The site on this DUF1876 domain-containing protein from Streptomycetaceae poses a problem of mixed chemistry. Its helices set nonpolar side chains among charged ones, so an antibody Fv must cover greasy surface while leaving nearby charges either paired or in water. All structures and binding outcomes here come from computation, and none has been measured.

Target: MPPAQATTRPRWHNLCMEHDGQLELYTAVAGQLKEAHARVRALQVPEGVRMALTRKLLVITAVAKHDLADAARRLEGFTTDLDEGRMPAEER

Starting Fv: VH: QVQLVQSGAEVKKPGSSVKVSCKASGYTFKDYSIHWVRQAPGQGLEWMGEINIYMGFADYNQRFKGRVTITADESTSTAYMELSSLRSEDTAVYYCARDKIPGGTPGDIWGQGTLVTVSS VL: DIVMTQTPLSLSVTPGQPASISCRSSQSVVSLRGFNILHWYLQKPGQSPQLLIYEASNRASGVPDRFSGSGSGTDFTLKISRVEAEDVGVYYCMQELLPPYTFGQGTKLEIK

Computed backbone of the complex, before any changes:
């Protein structure tokens, strides 16, 4: 559900997915991003790989500003890749 | 009233560091991120980085190559930007601006700006 | 990095006449949900920048309706239907789709 850009008028009427669900999704995504950043900081990988991983997380954070559902999908994919040992190319 | 109030002007020598503060009031500090943007005399705006207060992580413009550190103190509702290894080219007005998390209006409140002059 | 290019870089306008400023991005600034993550700011002389238009076409609170924004994808326009003396300053477009976030060079508006 897109956020209201021009007012504080809620978009949460019964016609939307749910107001509480949007707040829950934001909280879950933000918490998972905090955990993912901590995990990347602790990884034993070349610095170029760490930079690439961090950049991916920062992009997901930027996406969350305007599309929480997409950010959640990207973060789930990111976490899965990390769990399975798939790493991005090193950044120069 | 929602506002961002920055620390006062500074005169610095090349090679030193400067730390500019940005105190937020009138809103829940961690509900927004804080951007830092600078403007050299007679020039345009340049994004330096952003800190997400809720998550506690910063993102930086790589043009500054590790010379910028952005932090925040939730207990005082204050964000900080520190720029190290100063050069004369870093002479600029430095602004903080709040930015939305989902549901807010981007860049709707800016600090008054802090002039940093770097001269020998 | 997404490069933002504004034209013209300066305008001199007779009061009461319209003005138009173009902003072009080197790549799309549209989110997957179809929102144009492109904002317009005005910096009046001696002041901090202030938000005029967000997400291409939404006026910020308190901005007069003579200001309007349009465009999509890579090509955006800010229009002022009747320029007033208080509109003097430098106008910047900014993309917030992907970091590093970037501004156009600015368009200086002056009164003839």
């Amino acid at each position: 559900m897109p956020p209201a850009q021009a007012t504080t008028r809620p978009r949460w009427h019964n016609l939307c997915m749910e107001h509480d669900g949007q707040l829950e999704l934001y909280t879950a995504v933000a918490g998972q991003l905090k955990e993912a950043h901590a995990r990347v900081r602790a990884l034993q990988v070349p610095e170029g790989v760490r930079m690439a991983l961090t950049r991916k997380l920062l992009v997901i954070t930027a996406v969350a500003k305007h599309d929480l559902a997409d950010a959640a999908r990207r973060l789930e994919g990111f976490t899965t890749d990390l769990d399975e040992g798939r790493m991005p190319a090193e950044e120069r | 009233q929602v506002q961002l109030v920055q620390s006062g002007a500074e005169v610095k020598k090349p090679g030193s560091s400067v730390k500019v503060s940005c105190k937020a009031s009138g809103y829940t500090f961690k509900d927004y991120s804080i951007h830092w943007v600078r403007q050299a005399p007679g020039q345009g705006l340049e994004w330096m980085g952003e800190i997400n207060i809720y998550m506690g992580f910063a993102d930086y413009n790589q043009r500054f190559k590790g010379r910028v550190t952005i932090t925040a103190d939730e207990s005082t509702s204050t964000a900080y930007m520190e720029l190290s290894s100063l050069r004369s080219e870093d002479t600029a007005v430095y602004y903080c601006a709040r930015d939305k998390i989902p549901g807010g209006t981007p860049g709707d409140i800016w600090g008054q700006g802090t002039l940093v002059t770097v001269s020998s | 990095d997404i490069v933002m290019t504004q034209t013209p870089l300066s305008l001199s306008v007779t009061p009461g006449q319209p003005a138009s400023i173009s902003c072009r991005s080197s790549q799309s600034v549209v989110s997957l949900r179809g929102f144009n993550i492109l904002h317009w700011y005005l910096q009046k002389p001696g002041q901090s920048p202030q938000l005029l238009i967000y997400e291409a076409s939404n006026r910020a609170s308190g901005v007069p309706d003579r200001f309007s924004g349009s465009g999509s994808g890579t090509d955006f326009t800010l229009k002022i239907s009747r320029v007033e003396a208080e509109d003097v300053g430098v106008y910047y477009c900014m993309q917030e789709l992907l970091p590093p976030y970037t501004f156009g060079q600015g368009t200086k508006l002056e009164i003839k």

Numbering is sequential along each chain, not by an antibody scheme. Binder residues are marked heavy or light. Each step is made from, and compared with, the reference: the best design so far, initially the starting Fv.

## Step 1

Would heavy F57V leave the Fv binding any differently from the reference?

Prediction: Yes, far more strongly. In CDR-H2, phenylalanine lies against target H37 and R41, whereas valine keeps only H37. The pose shifts, and light L32 gains contact with target D70. The smaller side chain may let the Fv settle more comfortably. This variant becomes the reference.

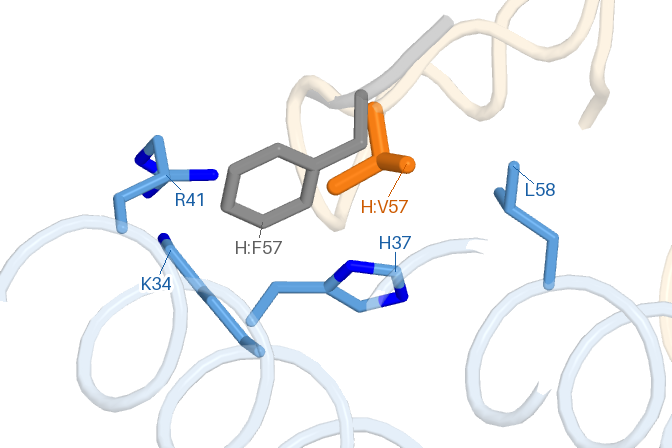
Heavy F57V near target H37 and R41, with the old side chain gray, the new one orange and target residues blue. The close-ups each come from a single predicted structure, whose polar contacts are dashed; only those that persist from model to model count as bonds in the text.

## Step 2

What does heavy D99Y/light N58M do to affinity?

Prediction: Nothing meaningful. Heavy D99 in CDR-H3 gives up its salt bridge to target K65, and heavy I101 also loses that lysine. Light position 58 has no steady contact before or after. Other acidic binder residues around the lysine may suffice. The reference stays.

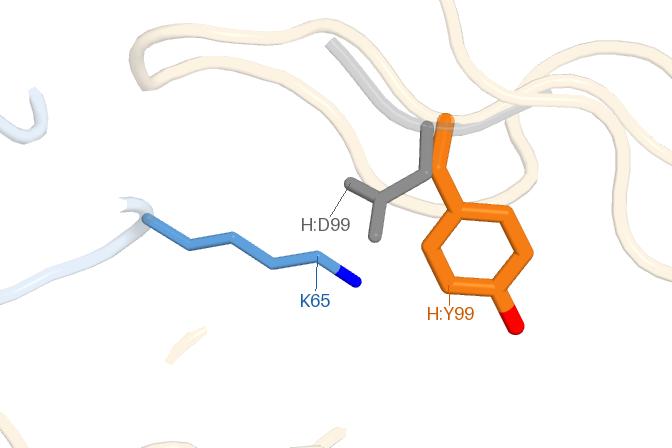
Heavy D99Y beside target K65.

## Step 3

Would ordering heavy M55I/light L32S give me a better binder?

Prediction: Yes, a better one. Heavy I55 keeps methionine's contacts with target L33 and K34 and trades T61 for A30. In CDR-L1, light S32 hydrogen-bonds to target D67 and D70, where leucine only rests against D70. A compact hydrophobe on nonpolar surface and a hydroxyl beside acids could each help. Both carry forward in the new reference.

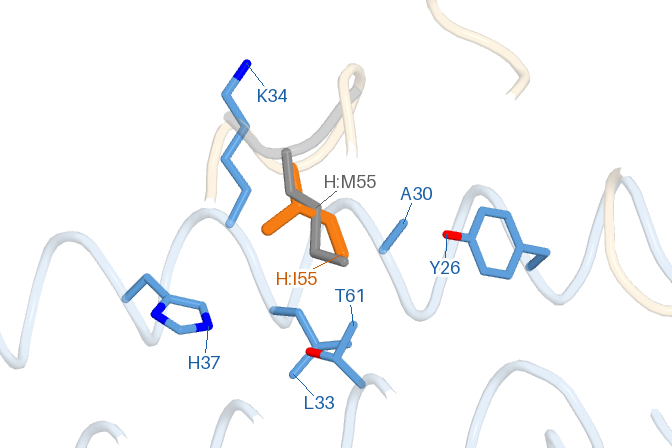
Heavy M55I among target A30, L33, K34 and T61.

## Step 4

How would binding shift with heavy I55Y/D59W?

Prediction: It would likely weaken greatly. Heavy Y55 retains target A30, L33 and K34 and adds a hydrogen bond to T61, while heavy W59 reaches target T61 as well as L58. Yet the pose shifts and heavy Y54 loses target A30, suggesting that one or both rings crowd the interface. The pair is dropped.

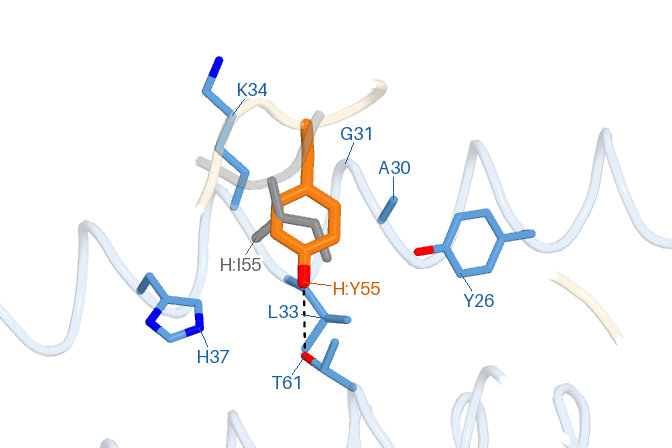
Heavy I55Y with target A30, L33, K34 and T61.

## Step 5

Would light S32N/I37W make the Fv bind any differently?

Prediction: Yes, far more weakly. The Fv adopts a different pose. Light position 32 loses its hydrogen bonds to target D67 and D70 and only grazes E35, while light position 37 leaves target H66 for K34 and E35. Tryptophan may be too large for the original arrangement, though neither substitution is tested alone. Neither is kept.

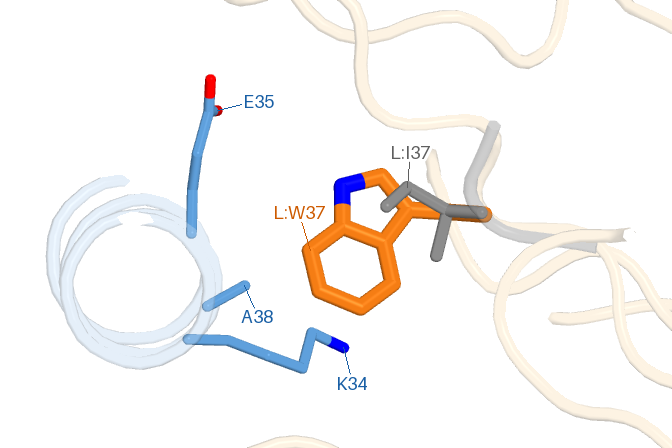
Light I37W near target K34 and E35, with the old binder laid onto the new pose.

## Step 6

What does heavy Y54N do to affinity?

Prediction: Affinity holds steady. Tyrosine in CDR-H2 rests against target A30, while asparagine only brushes A30 and K34. The ring apparently contributes little, and the reference stands.

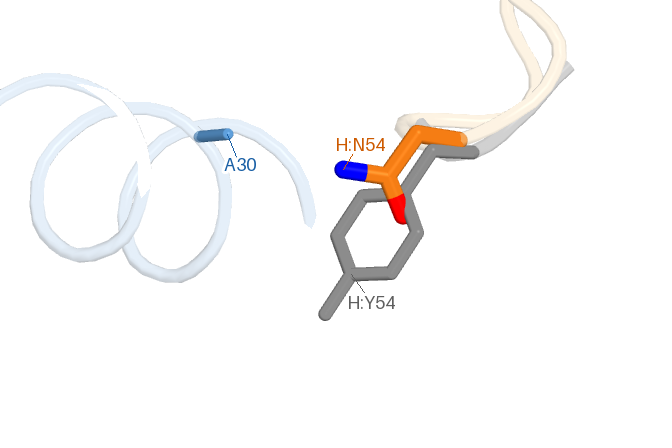
Heavy Y54N beside target A30, with the old binder overlaid on the new pose.

## Step 7

Would ordering heavy S33Y/D59G give me a better binder?

Prediction: No, a much worse one. Heavy S33 in CDR-H1 scarcely reaches target K65, whereas tyrosine presses against T61 and K65. Glycine at heavy position 59 gives up most of the contact with target L58. Crowding near the lysine, loss of the aspartate, or both could be responsible. The pair is dropped.

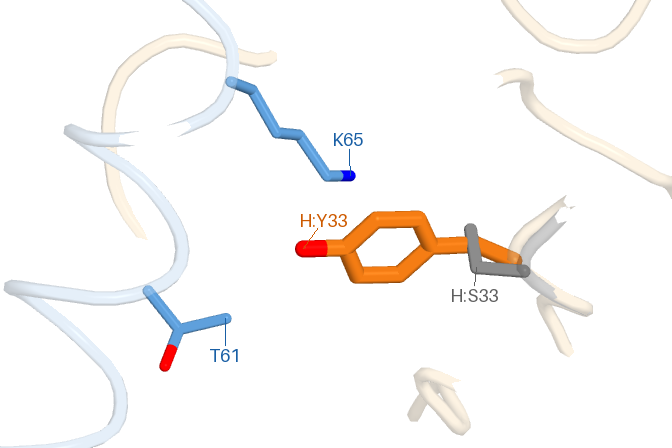
Heavy S33Y near target T61 and K65, with the old binder laid onto the new pose.

## Step 8

How would binding shift with light S32R/E96T?

Prediction: It would probably not shift. Light R32 replaces serine's hydrogen bonds with a salt bridge to target D70, but sits near the positive target R73. In CDR-L3, light T96 loses the salt bridge to target K65 and keeps the backbone hydrogen bond to H66. Gains and losses may cancel, and the reference stays.

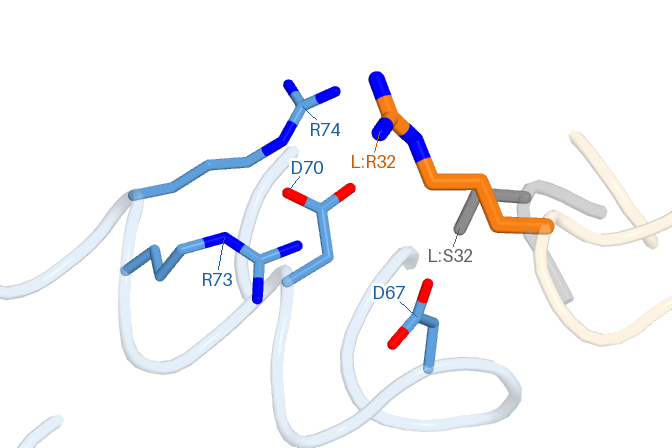
Light S32R among target D67, D70 and R73.

## Step 9

Would heavy P102A/light S32G change how the Fv binds?

Prediction: No, binding is essentially the same. Heavy A102 keeps proline's contact with target Y26 but not K65. Light G32 lacks the hydroxyl that bonds to target D67 and D70, and only skims D67. These hydrogen bonds seem dispensable, perhaps because water can replace them. Neither substitution carries forward.

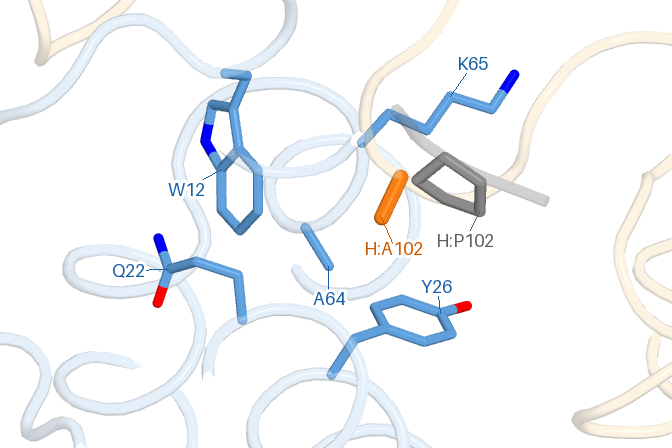
Heavy P102A near target Y26 and K65.

## Step 10

What does heavy I55R do to affinity?

Prediction: Lowers it sharply. Isoleucine nestles against target A30, L33 and K34, but the arginine variant cannot be placed reliably, so its contacts are unknown. A long, positive side chain probably suits neither the nonpolar patch nor the neighboring lysine. Isoleucine stays.

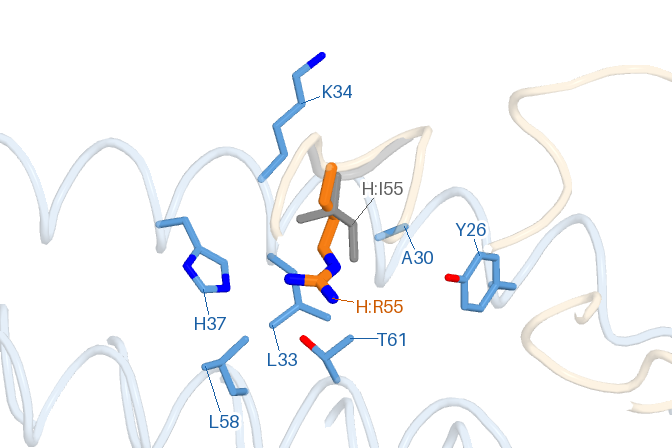
Heavy I55R laid onto the earlier pose, near target A30, L33 and K34.

## Step 11

Would ordering heavy Y54E/I101S give me a better binder?

Prediction: No, an equivalent one. Heavy E54 exchanges tyrosine's packing against target A30 for glancing contact with A30 and K34. Heavy S101 loses isoleucine's faint touch on target L23. Neither original side chain appears essential, and the reference stands.

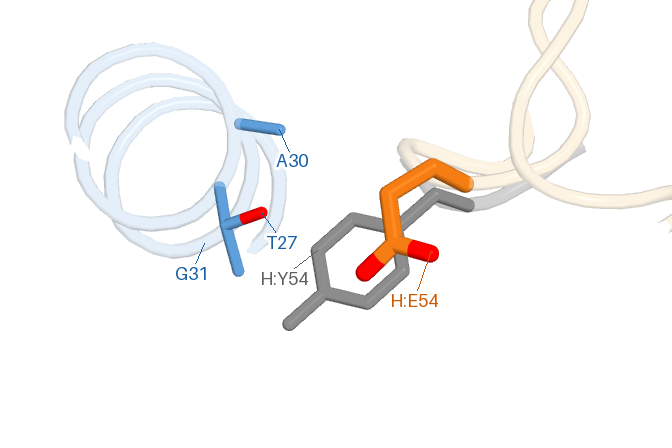
Heavy Y54E beside target T27, A30 and G31.

## Step 12

How would binding shift with light S32T?

Prediction: It would probably stay level. Threonine retains a hydroxyl and the hydrogen bond to target D67, but not the one to D70, which again seems to matter little. Serine stays.

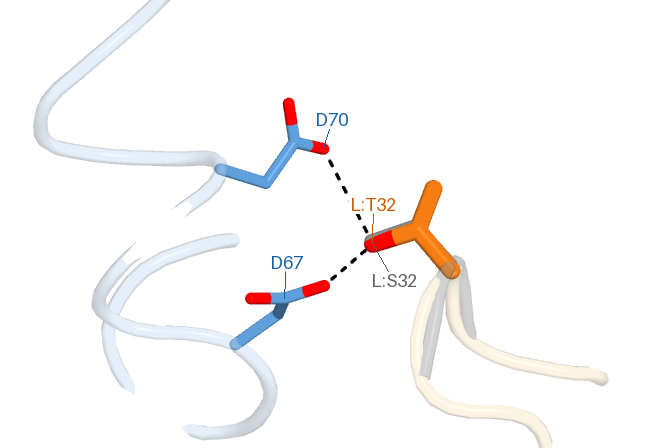
Light S32T near target D67 and D70, with the old binder overlaid on the new pose.

## Step 13

Would light R33T/I37V leave binding any different?

Prediction: No, essentially no different. Light T33 keeps arginine's contact with target D67 and adds a hydrogen bond to the H66 backbone. Light V37, like isoleucine, meets target H66. The pose shifts and light F35 reaches target R11, but the added contacts bring no predicted gain. The reference is unchanged.

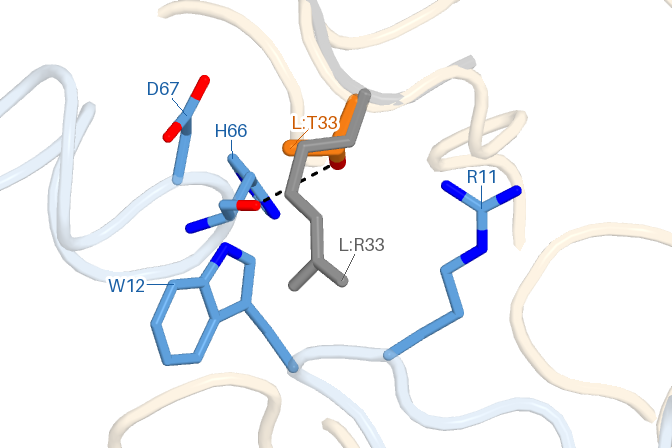
Light R33T near target R11, H66 and D67, with the old binder laid onto the new pose.

## Step 14

What does heavy D59I/G103S do to affinity?

Prediction: Lowers it. Heavy I59 keeps target L58 and adds A62. Heavy position 103 goes from grazing target Q22 to a hydrogen bond between its backbone and that of K65. These contacts do not explain the decline, though losing aspartate's charge or glycine's flexibility might. The pair is dropped.

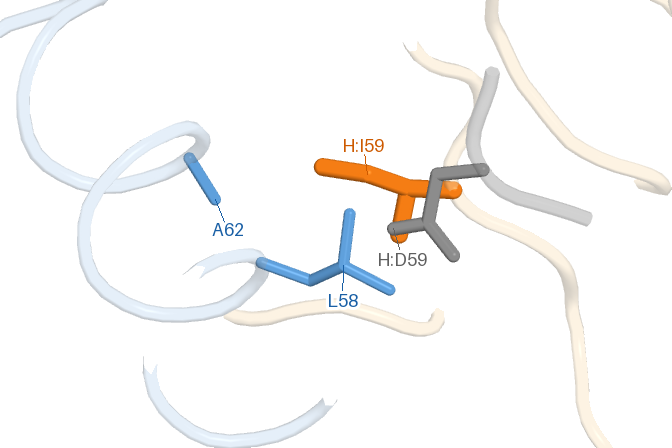
Heavy D59I beside target L58 and A62.

## Step 15

Would ordering heavy E50Q/I55W give me a better binder?

Prediction: No, a far worse one. No dependable pose emerges. Neutral glutamine cannot reproduce the salt bridge from heavy E50 to target K65, and tryptophan may overfill isoleucine's place against target A30, L33 and K34. Either could account for the result, and neither is kept.

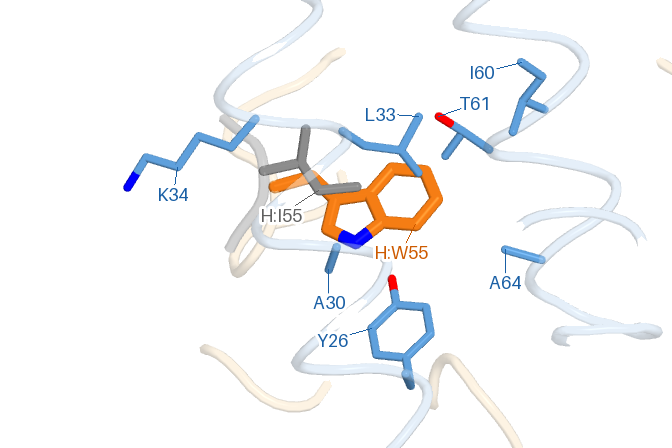
Heavy I55W laid onto the earlier pose, near target A30, L33 and K34.

## Step 16

How would binding shift with heavy Y54I/light Y101F?

Prediction: It would probably not move. Heavy I54 touches target Y26 as well as A30, and heavy I55 gains target T61. Light position 101 only brushes target A62 and K65 with or without its hydroxyl. Light E96 loses its backbone hydrogen bond to target H66, possibly offsetting the added packing. The reference stays.

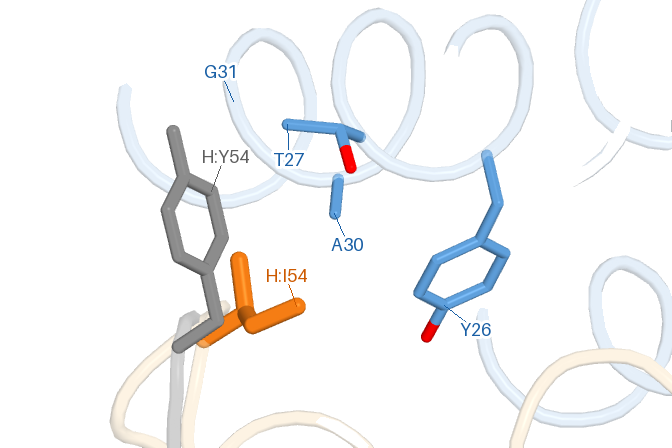
Heavy Y54I near target Y26 and A30.

## Step 17

Would heavy D31Y/Y54L leave the Fv binding any differently?

Prediction: Yes, more strongly. Heavy D31 in CDR-H1 has no steady partner, whereas tyrosine lies against target L23. Heavy L54 extends from target A30 to Y26 and T27, and heavy I55 gains target T61. Broader nonpolar coverage of the helix plausibly helps, though the credit cannot be divided. Both substitutions carry forward.

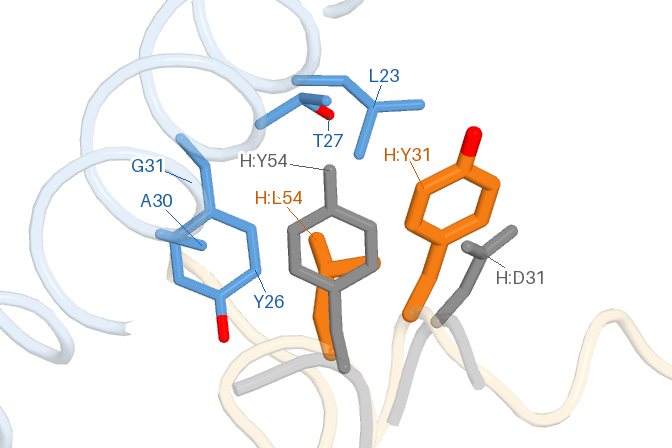
Heavy D31Y/Y54L along target L23, Y26, T27 and A30.

## What the target favors

The best design carries heavy D31Y/Y54L/M55I/F57V and light S32 in place of leucine. It is predicted to bind far better than the start, with a confidently modelled interface.

Final Fv: VH: QVQLVQSGAEVKKPGSSVKVSCKASGYTFKYYSIHWVRQAPGQGLEWMGEINILIGVADYNQRFKGRVTITADESTSTAYMELSSLRSEDTAVYYCARDKIPGGTPGDIWGQGTLVTVSS VL: DIVMTQTPLSLSVTPGQPASISCRSSQSVVSSRGFNILHWYLQKPGQSPQLLIYEASNRASGVPDRFSGSGSGTDFTLKISRVEAEDVGVYYCMQELLPPYTFGQGTKLEIK

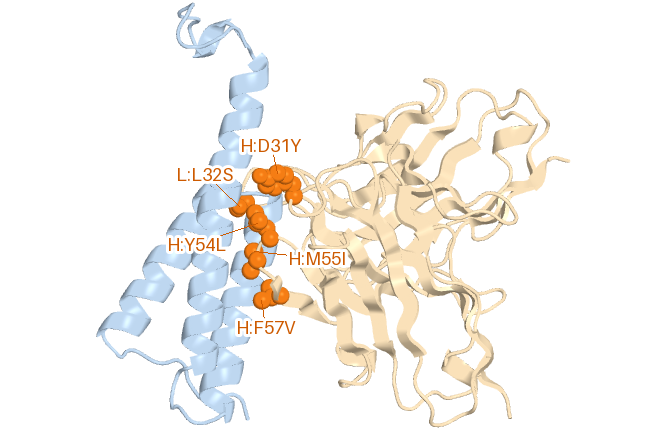
The final complex, with the target pale blue, the binder pale orange and side chains that differ from the start as orange spheres.

The predictions favor a nonpolar heavy-chain surface beside an acidic cluster. Heavy Y31, L54 and I55 cover target L23, Y26, T27, A30, L33 and T61, while heavy V57 meets target H37. Valine over phenylalanine at heavy 57 is the clearest single gain. Heavy 55 suits a medium-sized aliphatic side chain, whereas heavy 54 tolerates varied chemistry.

Heavy E50, heavy D99 and light E96 form salt bridges with target K65. Variants lacking either of the latter two hold level in predicted binding, but heavy E50 is safer retained. So is heavy D59, which pairs with target R55 in the final model: every variant replacing it fares worse, although each carries another substitution. On the light chain, position 32 near target D67 accepts several polar residues or glycine, and position 37 suits isoleucine or valine against target H66.

The predictions argue against arginine at heavy 55 and, less certainly because the evidence comes from paired substitutions, against large aromatic rings at heavy 33, 55 and 59 or light 37.